Interviewer: The target is Ribonuclease Z from Flavobacteriales: MDSIKYFNPKTSSELNQLLEKLLVNDFNFNIIINLDNLNDISFLTKIYNLLDLLKKNKKSLVVVSSHLIDKQVNVVPTLSEAYDIIELEEIERDLLS

The starting nanobody, numbered sequentially like the target, is: QVKLEESGGGSVQAGGSLRLSCAASGHGFEIVHSGWFRQVPGKEREGVARIGRASGRTWYADSVRDRFTISQDNAKNTVYLQMNSLKLEDTAIYYCTLLIFIIPEDGEPEEVWGQGTQVTVSS

Modelled complex:
């Protein structure tokens, strides 16, 4: 299993700072972002940009939320489910490489 | 701060059964999956069984499939390994393992290992 980093921003400002940092840096890890504490969906465009970046780097992005529903990014209610998605996607990538 | 308490090991004759337990105590963590590894002295550790916390999905090493059953009681943060039809080659030190996230902080998942429990199978 490649590295996974979990982020739990508590405010929209913290989320925005996180996304700006992740979008401009070159990194090599899978990401889980918890959005349960946040009701603002204005950040979804940046989330989609991050998803595209991670896909190019053969990494996964999963969002933890019990409220958000989305068709582009994987959203699950728990960290355990988020981890399972990443594990399955890494297995699939390894088989196709 | 998570602490694992392992129990249930010991000696048994071939064909017998043992049940291992591993209780996680503490707070500020979320379990991702739980399981067991085993090690025969002088050999590499091998995975035995694993169970996903949320999904309940299980995995077993081929050598123990259909003889061992992993289960969990999530209210007690406890995972169990029922070992039936034990063979001489099952003799090993068994380690409870958890993969957890420390919450609510940012971080990486962490492996937590028990101290190990000796299982000895005799003819």
């Amino acid at each position: 299993m490649d590295s996974i980093k979990y982020f739990n921003p508590k405010t929209s400002s913290e989320l925005n700072q996180l996304l700006e940092k992740l979008l401009v840096n070159d990194f090599n890890f899978n990401i889980i972002i918890n959005l349960d504490n946040l009701n603002d969906i204005s950040f979804l465009t940046k989330i989609y940009n991050l998803l595209d970046l991670l896909k190019k780097n053969k990494k996964s992005l999963v969002v933890v939320s019990s409220h958000l529903i989305d068709k582009q990014v994987n959203v699950v209610p728990t960290l355990s489910e988020a981890y399972d998605i990443i594990e399955l996607e890494e297995i699939e990538r390894d088989l196709l490489s | 701060q998570v602490k694992l308490e392992e129990s249930g090991g010991g000696s048994v004759q071939a064909g017998g059964s043992l049940r291992l337990s591993c209780a996680a105590s503490g707070h500020g963590f979320e379990i991702v999956h739980s399981g067991w590894f085993r090690q025969v002295p002088g050999k590499e550790r091998e995975g035995v069984a694993r169970i996903g916390r949320a999904s309940g999905r299980t995995w077993y090493a081929d050598s123990v499939r259909d003889r061992f059953t992993i289960s969990q009681d999530n209210a007690k943060n406890t995972v169990y390994l029922q070992m039936n039809s034990l063979k001489l080659e099952d003799t090993a030190i068994y380690y409870c393992t958890l993969l957890i996230f420390i919450i609510p902080e940012d971080g990486e998942p962490e492996e937590v290992w028990g101290q190990g429990t000796q299982v000895t199978v005799s003819s």

Designer: Nothing is measured in a lab, so every structure and every call on an edit's effect is a computed prediction.

Interviewer: Is F101V predicted to bind better, worse or the same as the starting design, our reference?

Designer: Far worse. F101, in the binder's CDR3, rests against the target's Y6, I32 and L79. With valine, the model cannot place the binder confidently. The short side chain probably fails to fill the hydrophobic patch that the ring covers.

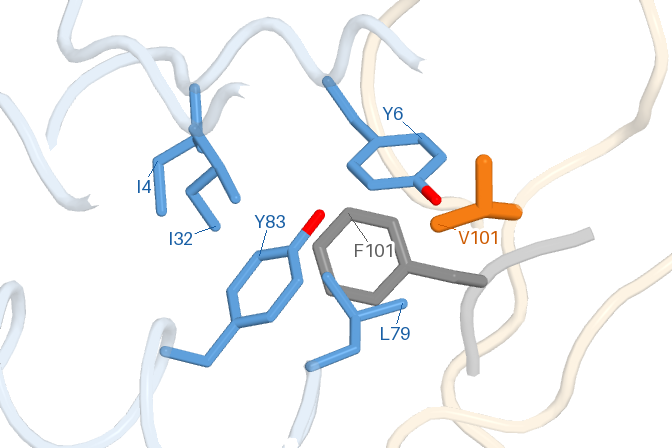
F101V beside target I4, Y6, I32, L79 and Y83, with the old side chain gray, the new one orange and target residues blue. Only one of the repeated predictions is pictured each time, with dashes for its possible hydrogen bonds; the text goes by what most predictions agree on, which may be fewer bonds.

Interviewer: Would swapping the reference for L99I improve predicted binding?

Designer: Yes, an improvement, and it becomes the reference. Both side chains at this CDR3 position lie against target Y83. Elsewhere, binder V32 gains contact with target L79 and binder R57 with target L88, while binder R50 loses its salt bridge to target E87. Isoleucine branches closer to the backbone, which may subtly reseat the binder.

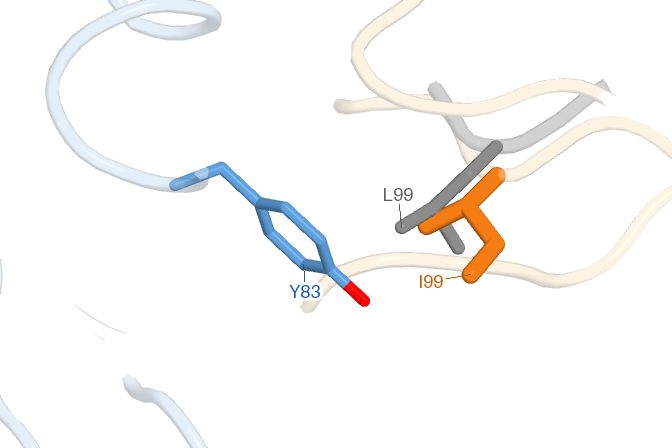
L99I next to target Y83.

Interviewer: What is the expected effect of E30R on binding?

Designer: Decline, and a large one. The binder's E30, in CDR1, leans on target L79, and arginine leaves no reliable pose. A longer, positive side chain may be a poor match for the start of this target helix, since helix beginnings tend to favor negative charge.

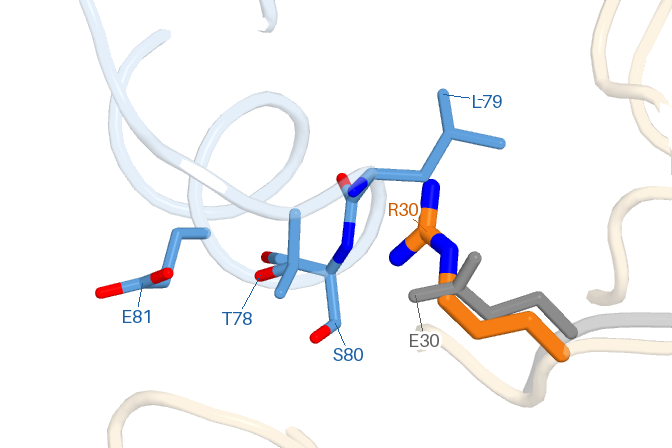
E30R laid onto the earlier design's pose, near target T78, L79, S80 and E81.

Interviewer: Does F101L come out better, worse or the same in the prediction?

Designer: Far worse. In the current reference, the binder's ring touches target Y6, L79 and Y83. Leucine is larger than valine and also hydrophobic, yet the binder's placement again becomes uncertain. That suggests the site needs a broad, flat surface.

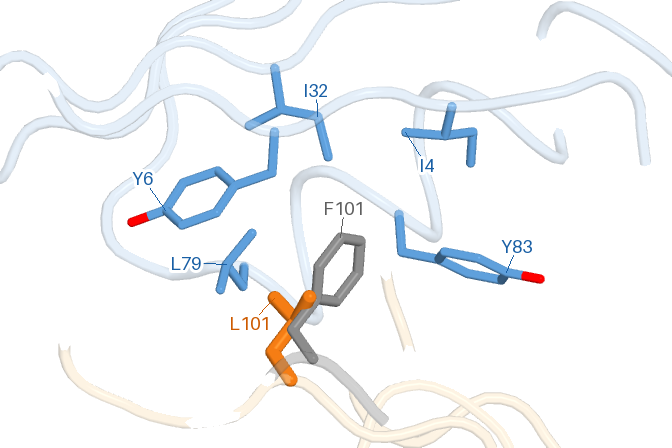
F101L laid onto the earlier design's pose, among target I4, Y6, I32, L79 and Y83.

Interviewer: Would G52L be a step up in modelled binding?

Designer: Yes, an improvement, so it joins L99I in the reference. Glycine at this CDR2 position only grazes target D84, whereas leucine nestles against target Y83, D84 and E87. It probably fills empty space along the helix, where even acidic residues offer carbon atoms to pack against.

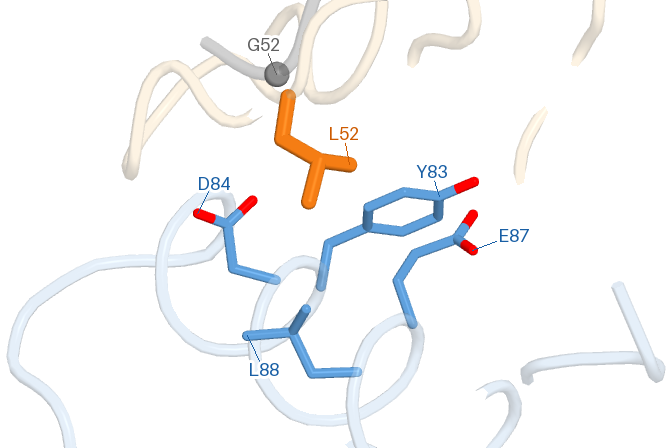
G52L facing target Y83, D84, E87 and L88.

Interviewer: How would you sum up the predicted effect of I103K?

Designer: A steep decline. The binder's I103, in CDR3, just brushes target L79, and lysine makes no lasting contact. Binder E30 gains a hydrogen bond to target S80, so the contacts hardly explain the size of the drop. A charge may be unwelcome beside this hydrophobic patch.

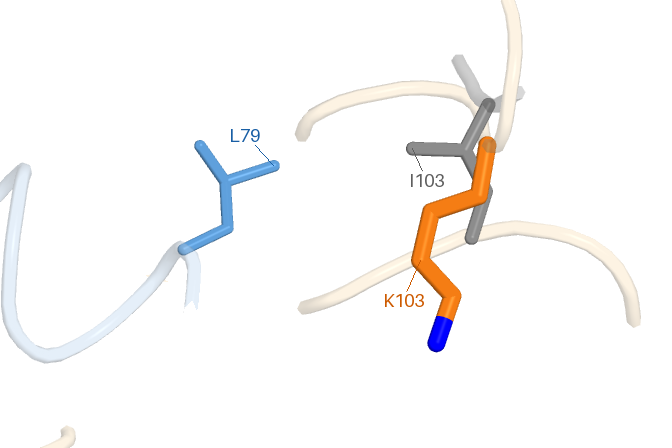
I103K near target L79.

Interviewer: Is P109L expected to bind better, worse or the same?

Designer: Far worse. Proline at this CDR3 position sits against target I4. Leucine keeps that contact and also reaches target Y83, but binder I99 and F101 both lose touch with Y83, although F101 picks up target I32. The leucine seems to intrude on packing that other residues already provide.

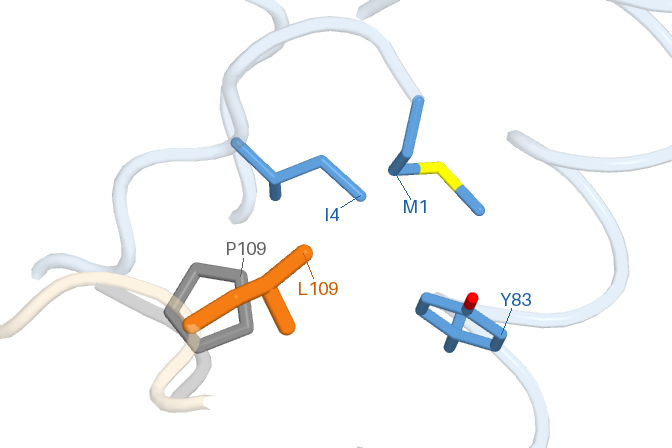
P109L with target M1, I4 and Y83.

Interviewer: Would moving to V32Y improve the binding prediction?

Designer: No, a major setback. The binder's V32, in CDR1, fits against target S80 and Y83, and with tyrosine the model finds no convincing arrangement. There is probably too little room for a large ring against the helix.

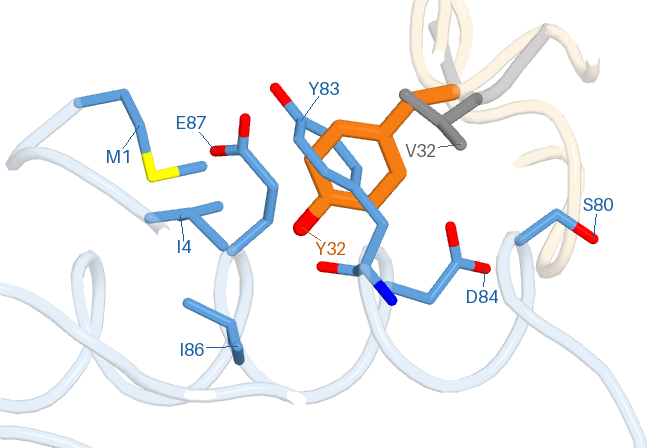
V32Y laid onto the earlier design's pose, with target residues including S80, Y83, D84 and E87.

Interviewer: What is the computed consequence of P109N, in brief?

Designer: Essentially none, so the reference keeps proline. Asparagine still touches target I4 and adds hydrogen bonds to its backbone, one from the binder's own backbone. Binder E108 gains a hydrogen bond to target S3 but loses a salt bridge to target K5, and binder F101 parts from target Y83. The gains and losses may cancel. Unlike leucine, asparagine leaves binder I99 on Y83.

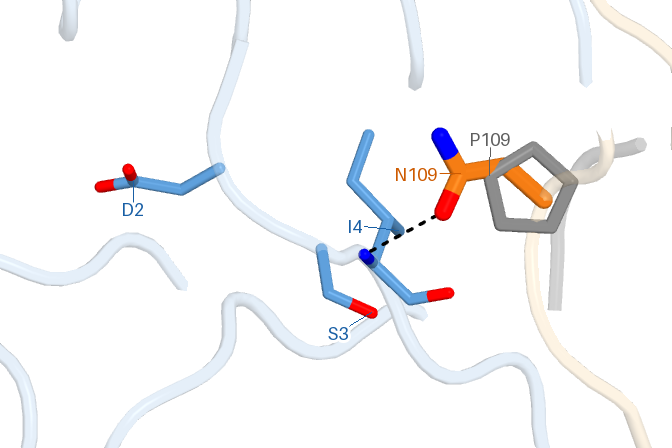
P109N alongside target D2, S3 and I4.

Interviewer: Is predicted binding better, worse or the same with S55E?

Designer: Worse. The binder's S55, in CDR2, hydrogen-bonds to target D84 through both its backbone and its side chain. Glutamate keeps only the backbone bond and brings a negative charge next to an aspartate. A new contact between binder W59 and target I91 apparently does not compensate.

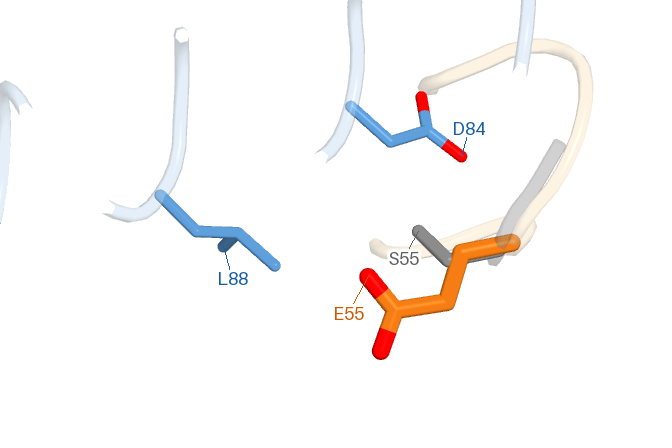
S55E near target D84 and L88.

Interviewer: Would F101M improve on the reference's predicted binding?

Designer: No, a large setback. The binder's phenylalanine spans target Y6, L79 and Y83, while methionine yields no trustworthy pose. It is long and flexible, but fares like valine and leucine. All three results point to a need for the aromatic ring's shape.

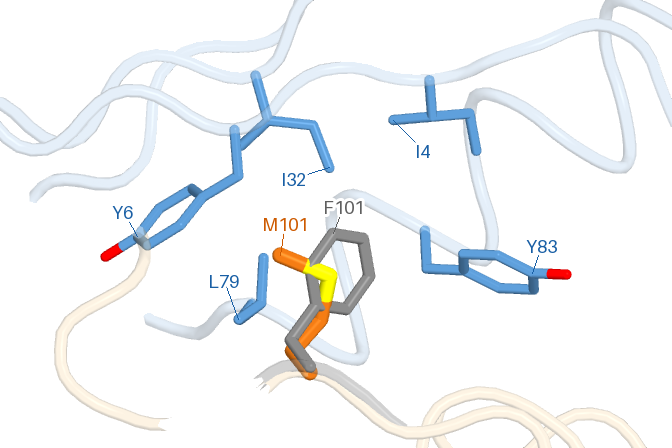
F101M laid onto the earlier design's pose, among target I4, Y6, I32, L79 and Y83.

Interviewer: Give me a verdict on the modelled effect of P104E.

Designer: Improvement. Proline at this CDR3 position makes a backbone hydrogen bond to target N8. Glutamate instead engages target K10, with a backbone hydrogen bond and a salt bridge. Binder E30 also gains hydrogen bonds to target S80 and the backbone of L79, and binder F101 reaches target I32. Charge pairing plausibly helps anchor the loop. The reference is now L99I+G52L+P104E.

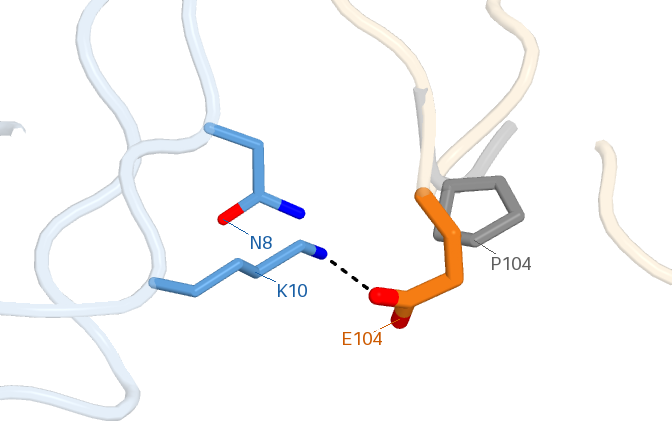
P104E with target N8 and K10.

Interviewer: Does the model rate S55N better, worse or the same?

Designer: Worse. Serine's side-chain hydrogen bond to target D84 gives way to a backbone bond. Binder I99 also loses target Y83, and the salt bridge from binder R50 to target E87, present again in the reference, breaks. Asparagine is neutral, so repulsion cannot account for both edits here. Serine's short hydroxyl probably has the reach that suits D84.

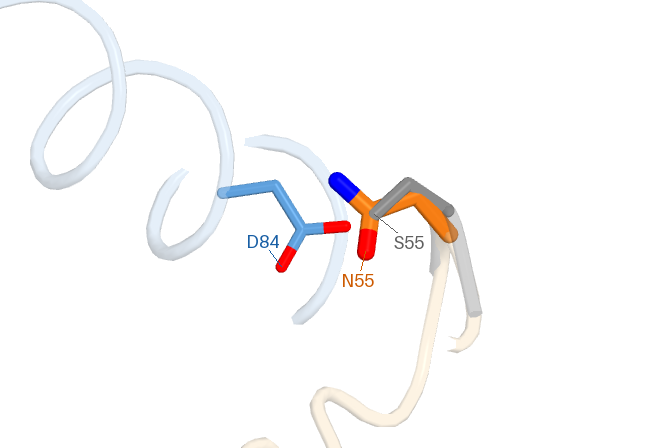
S55N beside target D84.

Interviewer: Would switching to I103P improve expected binding?

Designer: No, it is a lateral change, and isoleucine stays. In this reference, binder residue 103 forms backbone hydrogen bonds with target Y6 and N8. Proline preserves them and adds contact with target L79. Taken with the lysine result, this suggests that a nonpolar side chain is enough, provided the backbone stays in place.

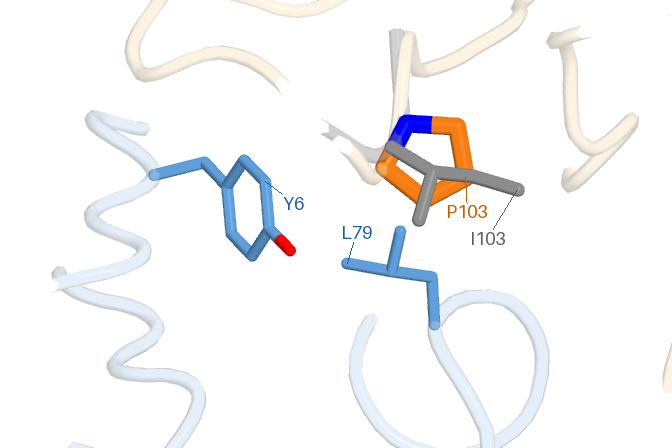
I103P near target Y6 and L79.

Interviewer: What does D106H do to predicted binding?

Designer: Decline. The binder's D106, in CDR3, lies against target F7 and hydrogen-bonds to the backbone of target N8. Histidine retains both and adds packing against target N8 and P9, so the contacts do not explain the result. Losing a negative charge near the target's lysines is one possible cause.

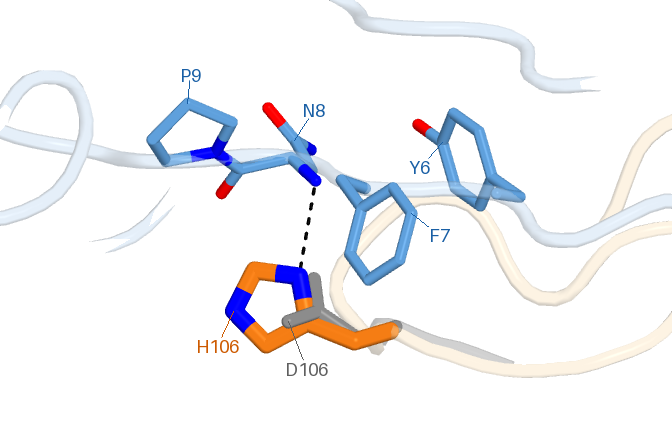
D106H beside target Y6, F7, N8 and P9.

Interviewer: Is E110Q better, worse or the same for computed binding?

Designer: About the same, and the reference is unchanged. Neither glutamate nor glutamine at this CDR3 position keeps up any contact with the target, which is probably why removing the charge matters little.

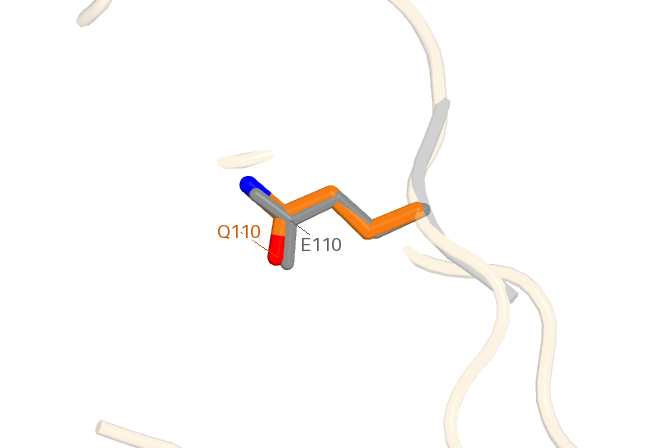
E110Q, with no target residue close enough to be drawn.

Interviewer: Would trading the reference for E30W improve predicted binding?

Designer: No, a severe setback. The binder's E30 now touches target L79 and hydrogen-bonds to the backbone of L79 and S80, as well as to the S80 side chain. With tryptophan, no dependable pose emerges. Like arginine, it is bulky and lacks a carboxylate to accept those bonds, so glutamate probably serves to cap the helix.

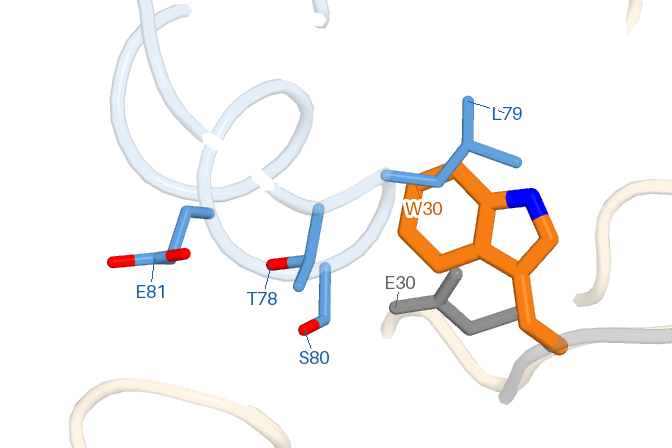
E30W laid onto the earlier design's pose, near target T78, L79, S80 and E81.

Interviewer: And the predicted consequence of R57H, in short?

Designer: None to speak of, so arginine stays. The binder's R57, in CDR2, rests on target L88, while histidine has no persistent contact. That bit of packing appears to contribute little.

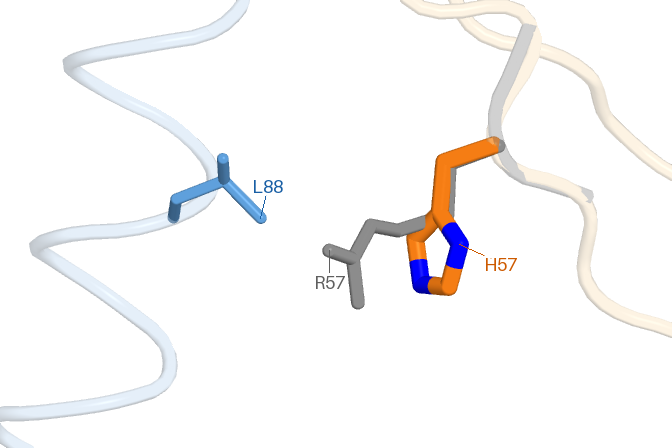
R57H near target L88.

Interviewer: Which design is best overall?

Designer: L99I+G52L+P104E, which has a confidently modelled interface and is predicted to bind far better than the start. Its sequence is: QVKLEESGGGSVQAGGSLRLSCAASGHGFEIVHSGWFRQVPGKEREGVARILRASGRTWYADSVRDRFTISQDNAKNTVYLQMNSLKLEDTAIYYCTLIIFIIEEDGEPEEVWGQGTQVTVSS

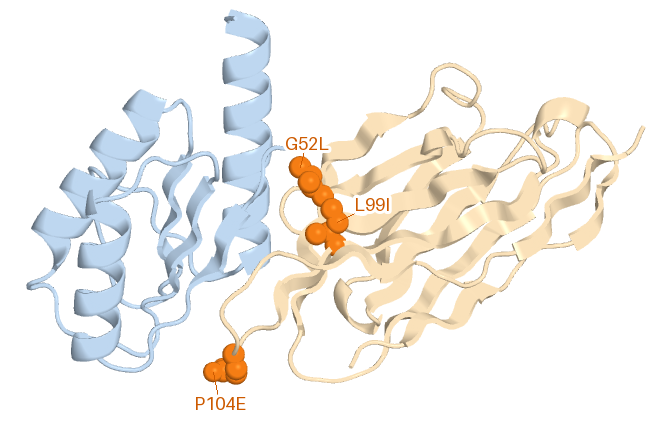
The whole final complex, with the target pale blue, the binder pale orange and the side chains that differ from the start as orange spheres.

Interviewer: What does this target want from a binder?

Designer: The predictions favor phenylalanine at binder position 101, covering target I4, Y6, I32, L79 and Y83. Around target Y83, they favor well-fitted hydrophobic side chains: valine at binder position 32, isoleucine at 99 and leucine at 52. Along the same helix, they prefer binder E30 bonding to target L79 and S80, and the small hydroxyl of binder S55 meeting target D84.

On the target's early strand and loop, the modelled interface uses backbone hydrogen bonds from CDR3. It favors isoleucine or proline at binder position 103, glutamate at 104 to pair with target K10, and aspartate over histidine at 106. Binder positions 57 and 110 tolerate the edits tried, and 109 accepts proline or asparagine.

The predictions argue against aliphatic replacements for the binder's F101, bulky residues at 30 or 32, longer side chains at 55, lysine at 103 and leucine at 109. Extra contacts alone do not ensure better predicted binding, especially when they displace packing already in place.